The starting design was a 69-residue minibinder whose two helices lay across the β-strands of its target, a DUF4230 domain-containing protein from Saprospiraceae. The structures and every effect reported here were computed, not measured.

Target sequence: MSNEVILNQIKEVAKLVSVEGYFTEIYKYKNYYNLDWSIFTKRALVRVKAKVSMGIDLNKMKFDFDETSKTLTIGPMPQPELFSIDHDIDYYDISEGTFNSFSSDDFNKINNDVKQYIRNVALKSELPQRAKLQSQKTLETIRILAETAGWKVIEEGIAPEKG

Starting binder sequence: MNDEEFDRLEERVYRRLDRKVQKIVDAERRGDSEETVERHLADWQRAAAEGDAELNRGYEELQAWRAAQ

Folding the sequences together gives this model.
Amino acid sequence: MSNEVILNQIKEVAKLVSVEGYFTEIYKYKNYYNLDWSIFTKRALVRVKAKVSMGIDLNKMKFDFDETSKTLTIGPMPQPELFSIDHDIDYYDISEGTFNSFSSDDFNKINNDVKQYIRNVALKSELPQRAKLQSQKTLETIRILAETAGWKVIEEGIAPEKG
Amino acid sequence: MNDEEFDRLEERVYRRLDRKVQKIVDAERRGDSEETVERHLADWQRAAAEGDAELNRGYEELQAWRAAQ
Repeated sequence: MSNEVILNQIKEVAKLVSVEGYFTEIYKYKNYYNLDWSIFTKRALVRVKAKVSMGIDLNKMKFDFDETSKTLTIGPMPQPELFSIDHDIDYYDISEGTFNSFSSDDFNKINNDVKQYIRNVALKSELPQRAKLQSQKTLETIRILAETAGWKVIEEGIAPEKG
Repeated sequence: MNDEEFDRLEERVYRRLDRKVQKIVDAERRGDSEETVERHLADWQRAAAEGDAELNRGYEELQAWRAAQ
């Protein structure tokens, strides 16, 4: 099997590897509040549902084919990165008129603060480890494809994989 | 689990959490003691953690099912 055929198979397998996680939080009771106006009180609840996508872009990895030794060297695996946050915010008005005083700028600031909060939660969750494990499974598929085609496989800069 | 099964799981989890949020809202509107409100909040937090775990496990199963199709 030629290196061009193997490379095409690698590209189909090694696209963007992502995992997703669900997070549900109440903003008010987390004392996570840094707004310029006084809406952060016990009299209003902001509930957040979030779906987070995190992963490793294996397309950024370098694949080096040495035809003389018939060796495929796979460059180091990148660290997981956050790809997207898709969140939904529900507001519960505890006191009459609480949200009637909010401008669109106020709601935009809440939205941005929520995104930052969810980003921090996701980075400290199990998502980065799950992204690494899924990426390792994908690399194993690549290794098998190359080895079946007669290539010796070496993985570079792989502090976690010492193999 | 297929897409329809995951949608049903999501609906079940959020419906349960919505009922518990309403308990917090109702307690606040009644002027219940801070202790009572905090008890409802703690109950919601436990249910939310359980719900997130259910959704994350279910989503992994959905992804496995999709990969097998």

On the binder's first helix, Asp18 formed a salt bridge with target Arg47, while Val21, Ile24, Val25, Glu28 and Arg29 covered the patch formed by target Leu45, Tyr92 and Ile94. On the second helix, Trp44, Asp52, Leu55, Asn56 and Tyr59 followed the target strand spanning Glu20 to Ile26, and binder Glu60 paired with target Arg130. Each round made substitutions in the baseline, meaning the best binder up to that point.

## Round 1: positions 6 and 41

The substitutions p.Phe6Glu and p.Leu41Val replaced a first-helix ring resting on target Tyr22 and a second-helix leucine grazing target Ile26. Against the baseline, they were predicted to leave binding about unchanged, and neither was kept. Binder Glu6 and Glu10 hydrogen-bonded to target Tyr22, which lost contact with binder Tyr59, and the new valine reached target Tyr29. Gains and losses may have balanced.

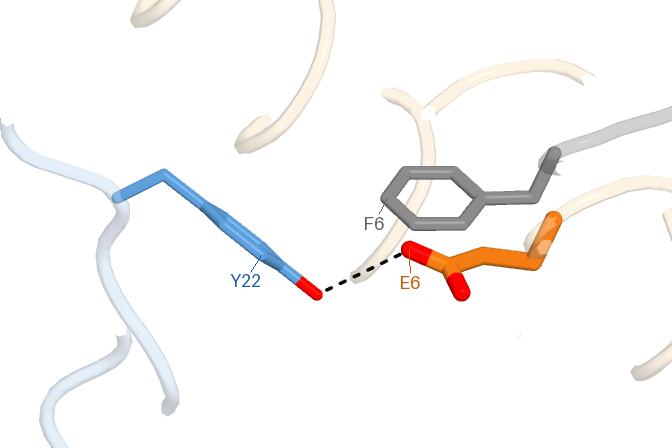
The p.Phe6Glu site beside target Tyr22, with the old side chain in gray, the new one in orange and the target residue in blue. These views use one predicted model apiece and draw its polar contacts as dashes; the description keeps to bonds found in a majority of the models.

## Round 2: positions 41 and 59

Here p.Leu41Arg, near target Ile26, accompanied p.Tyr59Trp. The tyrosine had touched target Glu20, Tyr22 and Lys51, hydrogen-bonding to the glutamate. The variant was predicted to associate far less readily than the baseline and was dropped. It could not be placed reliably on the target, so no contacts explained the loss or showed which substitution was responsible.

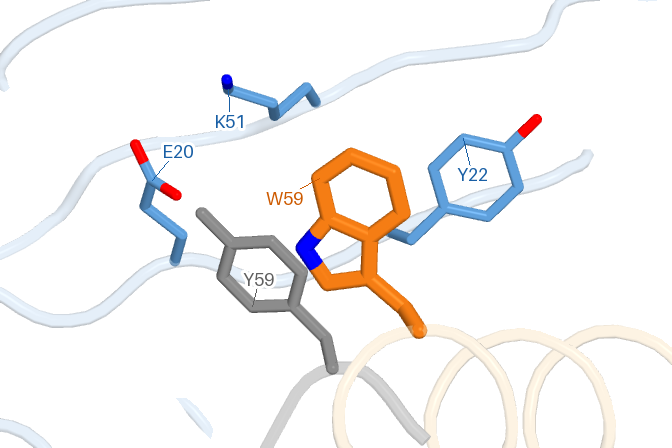
The p.Tyr59Trp site with target Glu20, Tyr22 and Lys51.

## Round 3: position 18

The substitution p.Asp18Gln put a neutral amide in place of the carboxylate paired with target Arg47. Modelled binding was weaker than in the baseline, so the aspartate stayed. No dependable arrangement of the complex emerged, leaving only the inference that this arginine needed a negative partner nearby.

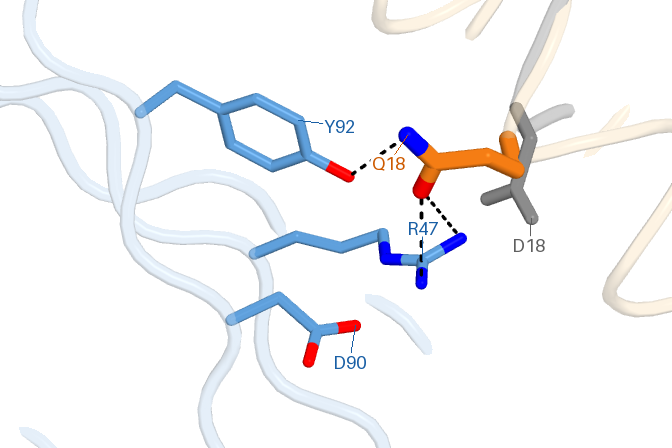
The p.Asp18Gln site with target Arg47, Asp90 and Tyr92.

## Round 4: position 28

Late in the first helix, p.Glu28Met replaced a glutamate lying against target Ile94. Predicted target engagement improved, and the variant became the baseline. The methionine kept that contact, while binder Leu17 gained packing against target Thr24, as did binder Val21 against target Arg47. A flexible, nonpolar side chain probably suited the isoleucine better than a carboxylate, which is costly to shield from water.

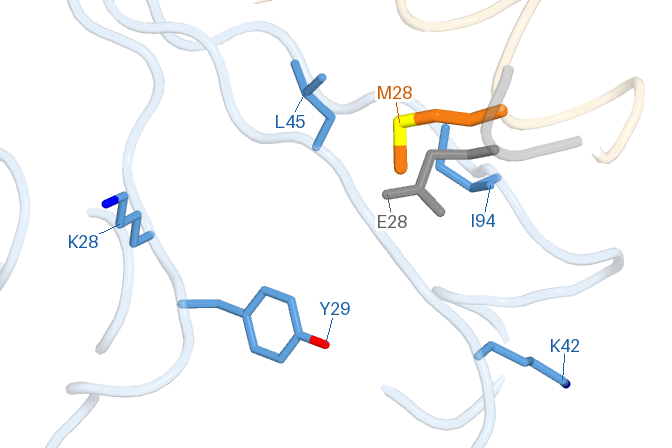
The p.Glu28Met site with target Lys28, Tyr29, Lys42, Leu45 and Ile94.

## Round 5: position 60

In the second helix, p.Glu60Asn removed the charge paired with target Arg130. It was predicted to leave the binder about as good as the baseline and was not adopted. The asparagine hydrogen-bonded to the same arginine, suggesting that a neutral polar partner sufficed there.

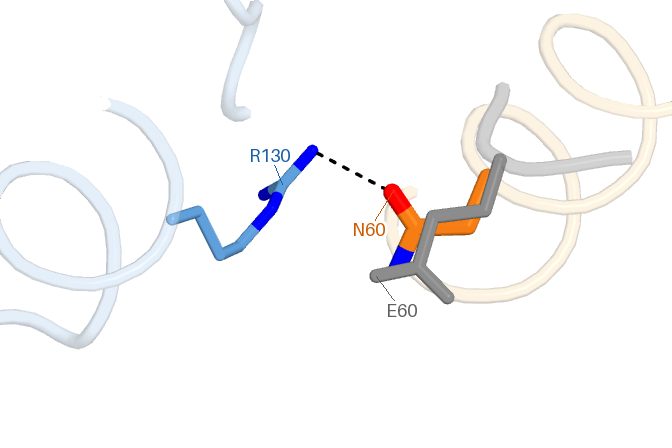
The p.Glu60Asn site beside target Arg130.

## Round 6: positions 17 and 24

The first-helix substitutions p.Leu17Ile and p.Ile24Lys changed residues resting on target Thr24 and Leu45, respectively. Computed association was less favorable than for the baseline, and both were discarded. The lysine touched target Ile26 and Leu45, but binder Ile17 only skimmed the surface, and binder Val21 lost target Arg47. Either the altered branching at 17 or a charge beside nonpolar residues could have been responsible.

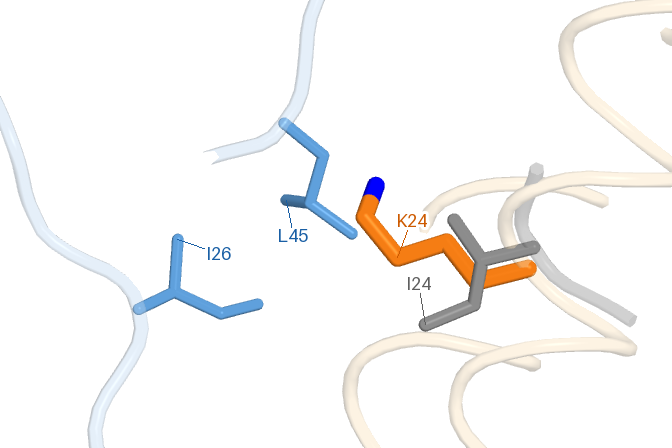
The p.Ile24Lys site with target Ile26 and Leu45.

## Round 7: positions 6 and 25

This round combined p.Phe6Gln, at the contact with target Tyr22, and p.Val25Ala, where valine spanned target Tyr92 and Ile94. The predicted hold on the target was weaker, so the baseline stood. The glutamine hydrogen-bonded to target Tyr22, with neighboring changes like those of round 1, while the alanine reached only target Tyr92. Lost nonpolar packing was a plausible cause, although neither substitution was tested alone.

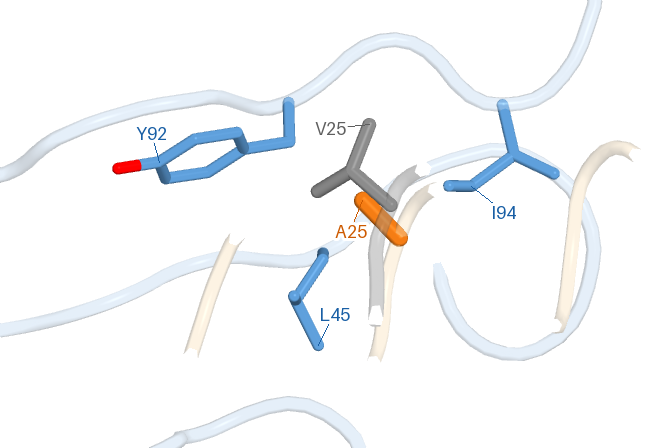
The p.Val25Ala site with target Leu45, Tyr92 and Ile94.

## Round 8: position 59

The substitution p.Tyr59Leu removed a ring that, in this baseline, lay against target Glu20 and Tyr22. Modelled engagement was comparable, and the tyrosine was retained. Leucine touched the same residues, so this packing apparently did not require an aromatic side chain.

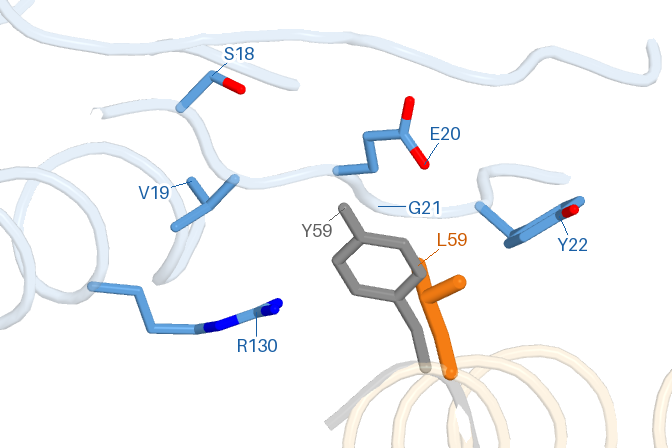
The p.Tyr59Leu site with target Ser18 through Tyr22 and Arg130.

## Round 9: positions 59 and 63

Toward the end of the second helix, p.Tyr59His changed the residue on target Glu20 and Tyr22, and p.Gln63Lys changed one that just brushed target Ser18. Together they were predicted to make a better binder, and both entered the baseline. The histidine kept the packing and added contact with target Lys51, including a hydrogen bond. The new lysine bonded to the backbone of target Ser18 and formed a salt bridge with target Glu20. These gains presumably outweighed any repulsion from binder Glu60, now close to that glutamate, but this round could not divide the credit.

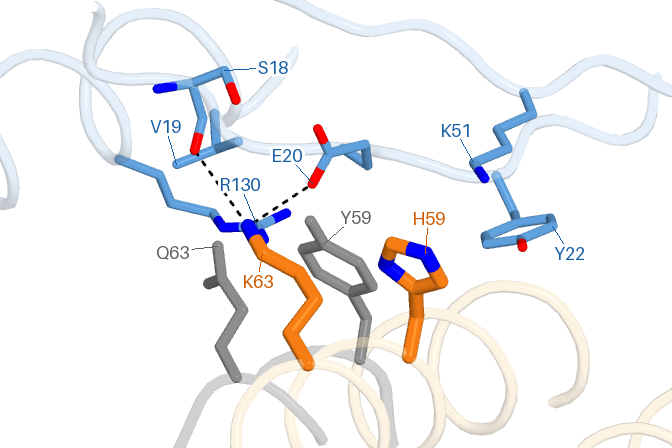
The p.Tyr59His and p.Gln63Lys sites with target Ser18, Glu20, Tyr22 and Lys51.

## Round 10: position 59

The reversal p.His59Tyr replaced the histidine touching target Glu20, Tyr22 and Lys51. The variant was expected to associate about as readily as the baseline, which kept histidine. Tyrosine reproduced the packing and the hydrogen bond to target Lys51. This pointed to binder Lys63 as the main source of the preceding gain.

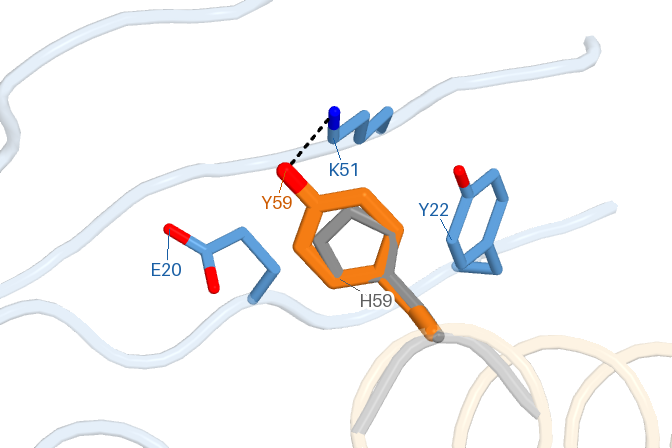
The p.His59Tyr site with target Glu20, Tyr22 and Lys51.

## Round 11: position 48

Midway along the second helix, p.Ala48Lys lengthened a small side chain seated on target Thr24. Computed binding was weaker than in the baseline, and alanine stayed. The lysine made a hydrogen bond to the backbone of target Thr24 and a salt bridge with target Glu25, but binder Val21 lost target Arg47. The new polar contacts may not have repaid the disturbance to a close fit.

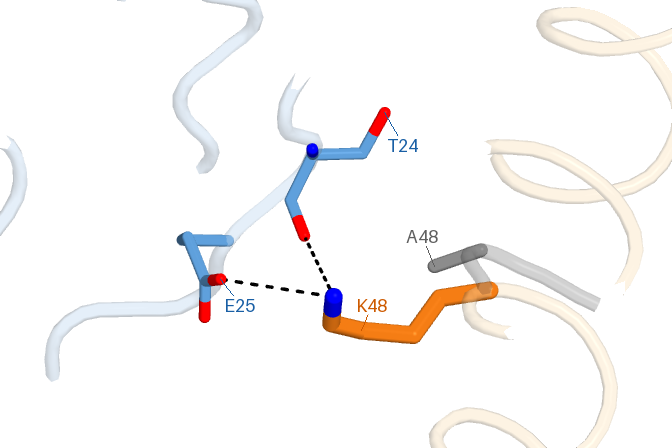
The p.Ala48Lys site with target Thr24 and Glu25.

## Round 12: position 17

In the first helix, p.Leu17Asp exchanged a leucine touching target Thr24 for a short acidic residue. Predicted engagement improved, and the substitution joined the baseline. The aspartate formed a salt bridge with target Arg47, alongside that of binder Asp18. Arginine's broad charged group can engage neighboring carboxylates, which probably repaid the lost packing.

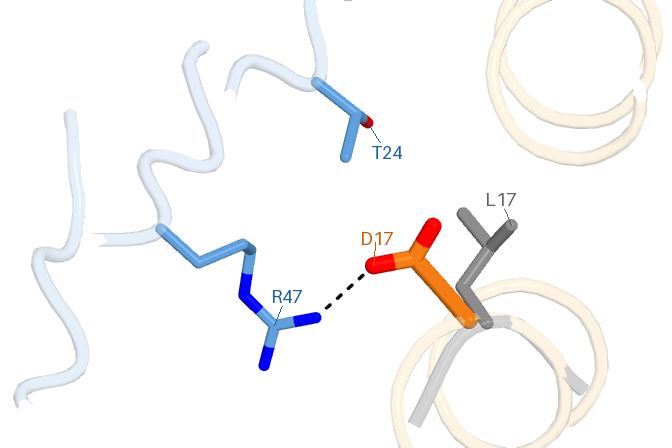
The p.Leu17Asp site with target Thr24 and Arg47.

## Round 13: positions 44 and 55

In the second helix, p.Trp44Met replaced the ring covering target Thr24, Glu25 and Ile26, and p.Leu55Arg replaced a leucine on target Tyr22. The pair was predicted to give a poorer binder than the baseline and was set aside. The methionine reached only target Ile26, while the arginine kept target Tyr22 and hydrogen-bonded to target Thr24. Contacts appeared at target Lys28, but binder Asp17 lost its salt bridge, and binder His59 and Lys63 also gave up contacts. The binder may have shifted, through either substitution or both.

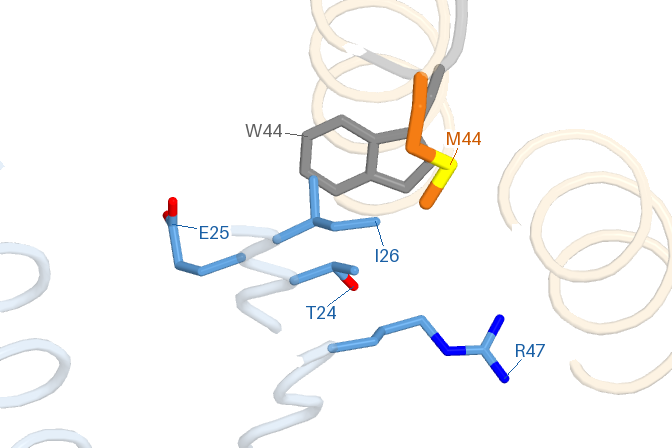
The p.Trp44Met site with target Thr24, Glu25, Ile26 and Arg47.

## Round 14: position 59

With binder Asp17 present, p.His59Tyr came up again. The histidine now hydrogen-bonded to target Glu20 and lay against both it and target Tyr22. Modelled association was about as favorable as for the baseline, so histidine remained. Tyrosine kept the packing but bonded to target Lys51 instead, apparently an even trade.

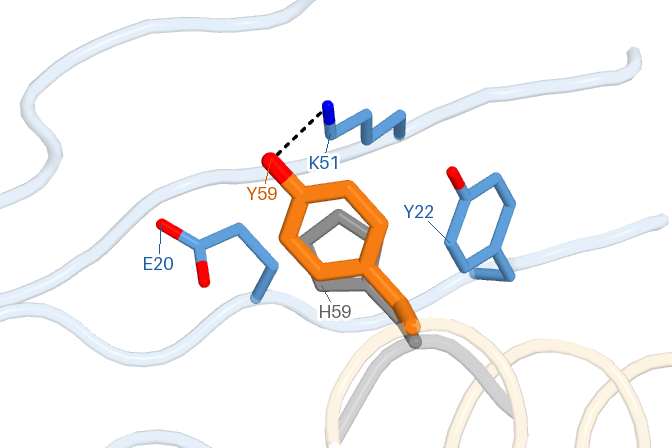
The p.His59Tyr site among target Glu20, Tyr22 and Lys51.

## Round 15: position 10

Early in the first helix, p.Glu10Thr shortened a residue in marginal contact with target Tyr22. Predicted binding was about as strong as in the baseline, and the change was not kept. The threonine made no consistent contact, suggesting that there had been little to lose at this position.

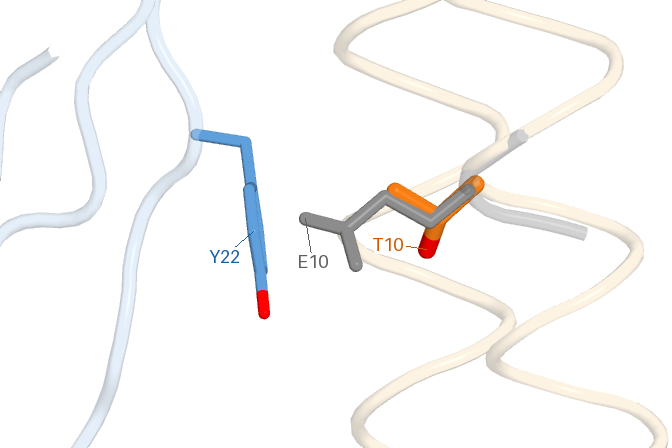
The p.Glu10Thr site beside target Tyr22.

## Round 16: position 21

The substitution p.Val21Arg put a long, positive side chain where valine sat against target Arg47 and Tyr92. Computed engagement fell far below the baseline, and valine stayed. The new arginine lay close to target Arg47, binder Val25 and Arg29 both lost target Ile94, and binder Arg29 lost its bond to the backbone of target Asp93. Repulsion and bulk probably displaced the first helix, and new contacts along the second did not compensate.

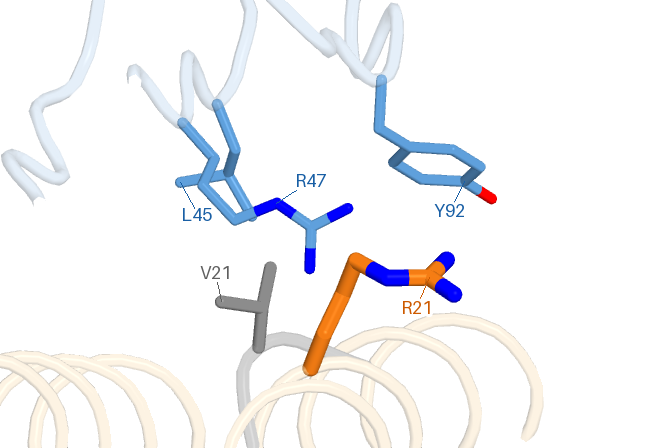
The p.Val21Arg site with target Leu45, Arg47 and Tyr92.

## Round 17: positions 21 and 59

Here p.Val21Ala shortened the residue on target Arg47 and Tyr92, and p.His59Ala the one on target Glu20 and Tyr22. They were predicted to leave a far poorer binder than the baseline, and neither was kept. The alanines retained only target Tyr92 and Tyr22, respectively, and binder Lys63 lost its salt bridge with target Glu20. Thinner packing on both helices was a likely cause, though each substitution's share was unknown.

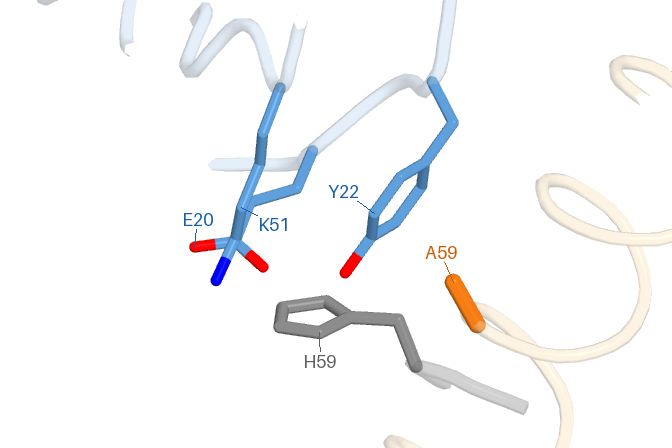
The p.His59Ala site with target Glu20, Tyr22 and Lys51.

## Round 18: position 18

The substitution p.Asp18Thr replaced a carboxylate paired with target Arg47. The modelled hold on the target was about as strong as in the baseline, which was retained. The threonine hydrogen-bonded to that arginine. In contrast to round 3, binder Asp17 was available to supply negative charge, although threonine may also simply have fitted better than glutamine.

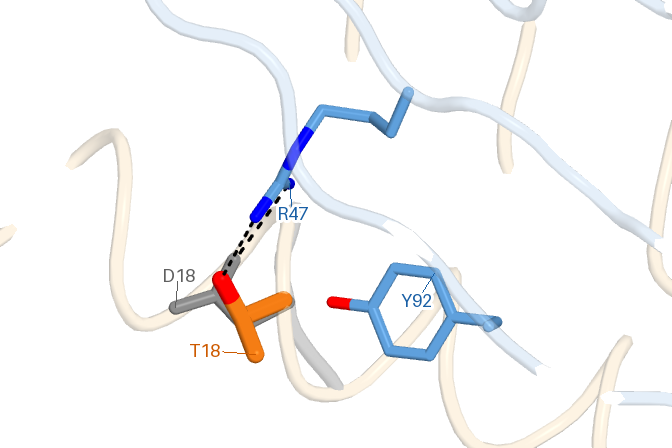
The p.Asp18Thr site with target Arg47 and Tyr92.

## The resulting design and the target's preferences

The best design was the baseline set in round 12, carrying p.Leu17Asp, p.Glu28Met, p.Tyr59His and p.Gln63Lys. It was predicted to bind far better than the starting design.

Final binder sequence: MNDEEFDRLEERVYRRDDRKVQKIVDAMRRGDSEETVERHLADWQRAAAEGDAELNRGHEELKAWRAAQ

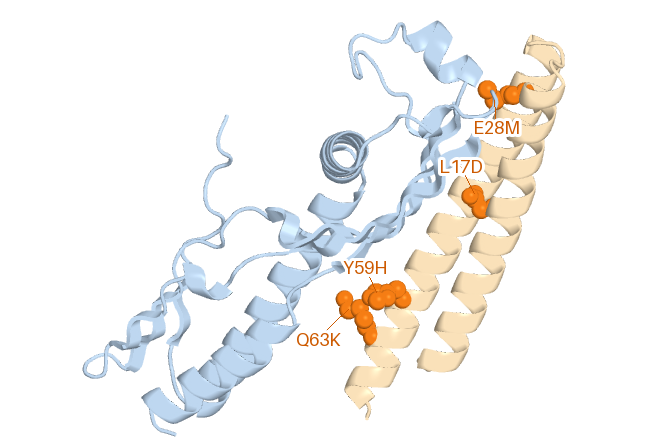
The whole final complex, with the target in pale blue, the binder in pale orange and the side chains that differ from the start as orange spheres.

On the first helix, the predictions favored negative charge facing target Arg47, with aspartate at binder positions 17 and 18; threonine served at 18 once 17 was acidic. They also favored nonpolar cover over target Leu45, Tyr92 and Ile94, supplied by binder Val21, Ile24, Val25 and Met28.

On the second helix, they favored lysine at 63, reaching target Ser18 and Glu20, and keeping the small alanine at 48. Binder Trp44 and Leu55 provided packing but were only changed together. Binder Asp52 and Asn56, like Arg29 on the first helix, bonded to the target backbone and were never varied. Position 59 accepted tyrosine, histidine or leucine, position 60 accepted asparagine, and position 10 on the first helix appeared to matter little.

The clearest things to avoid, by these predictions, were arginine at 21, lysine at 48, and glutamine at 18 without an acidic residue at 17. Paired substitutions gave less certain warnings against alanine at 21, 25 or 59, tryptophan at 59, a smaller side chain at 44, and positive charge at 24, 41 or 55.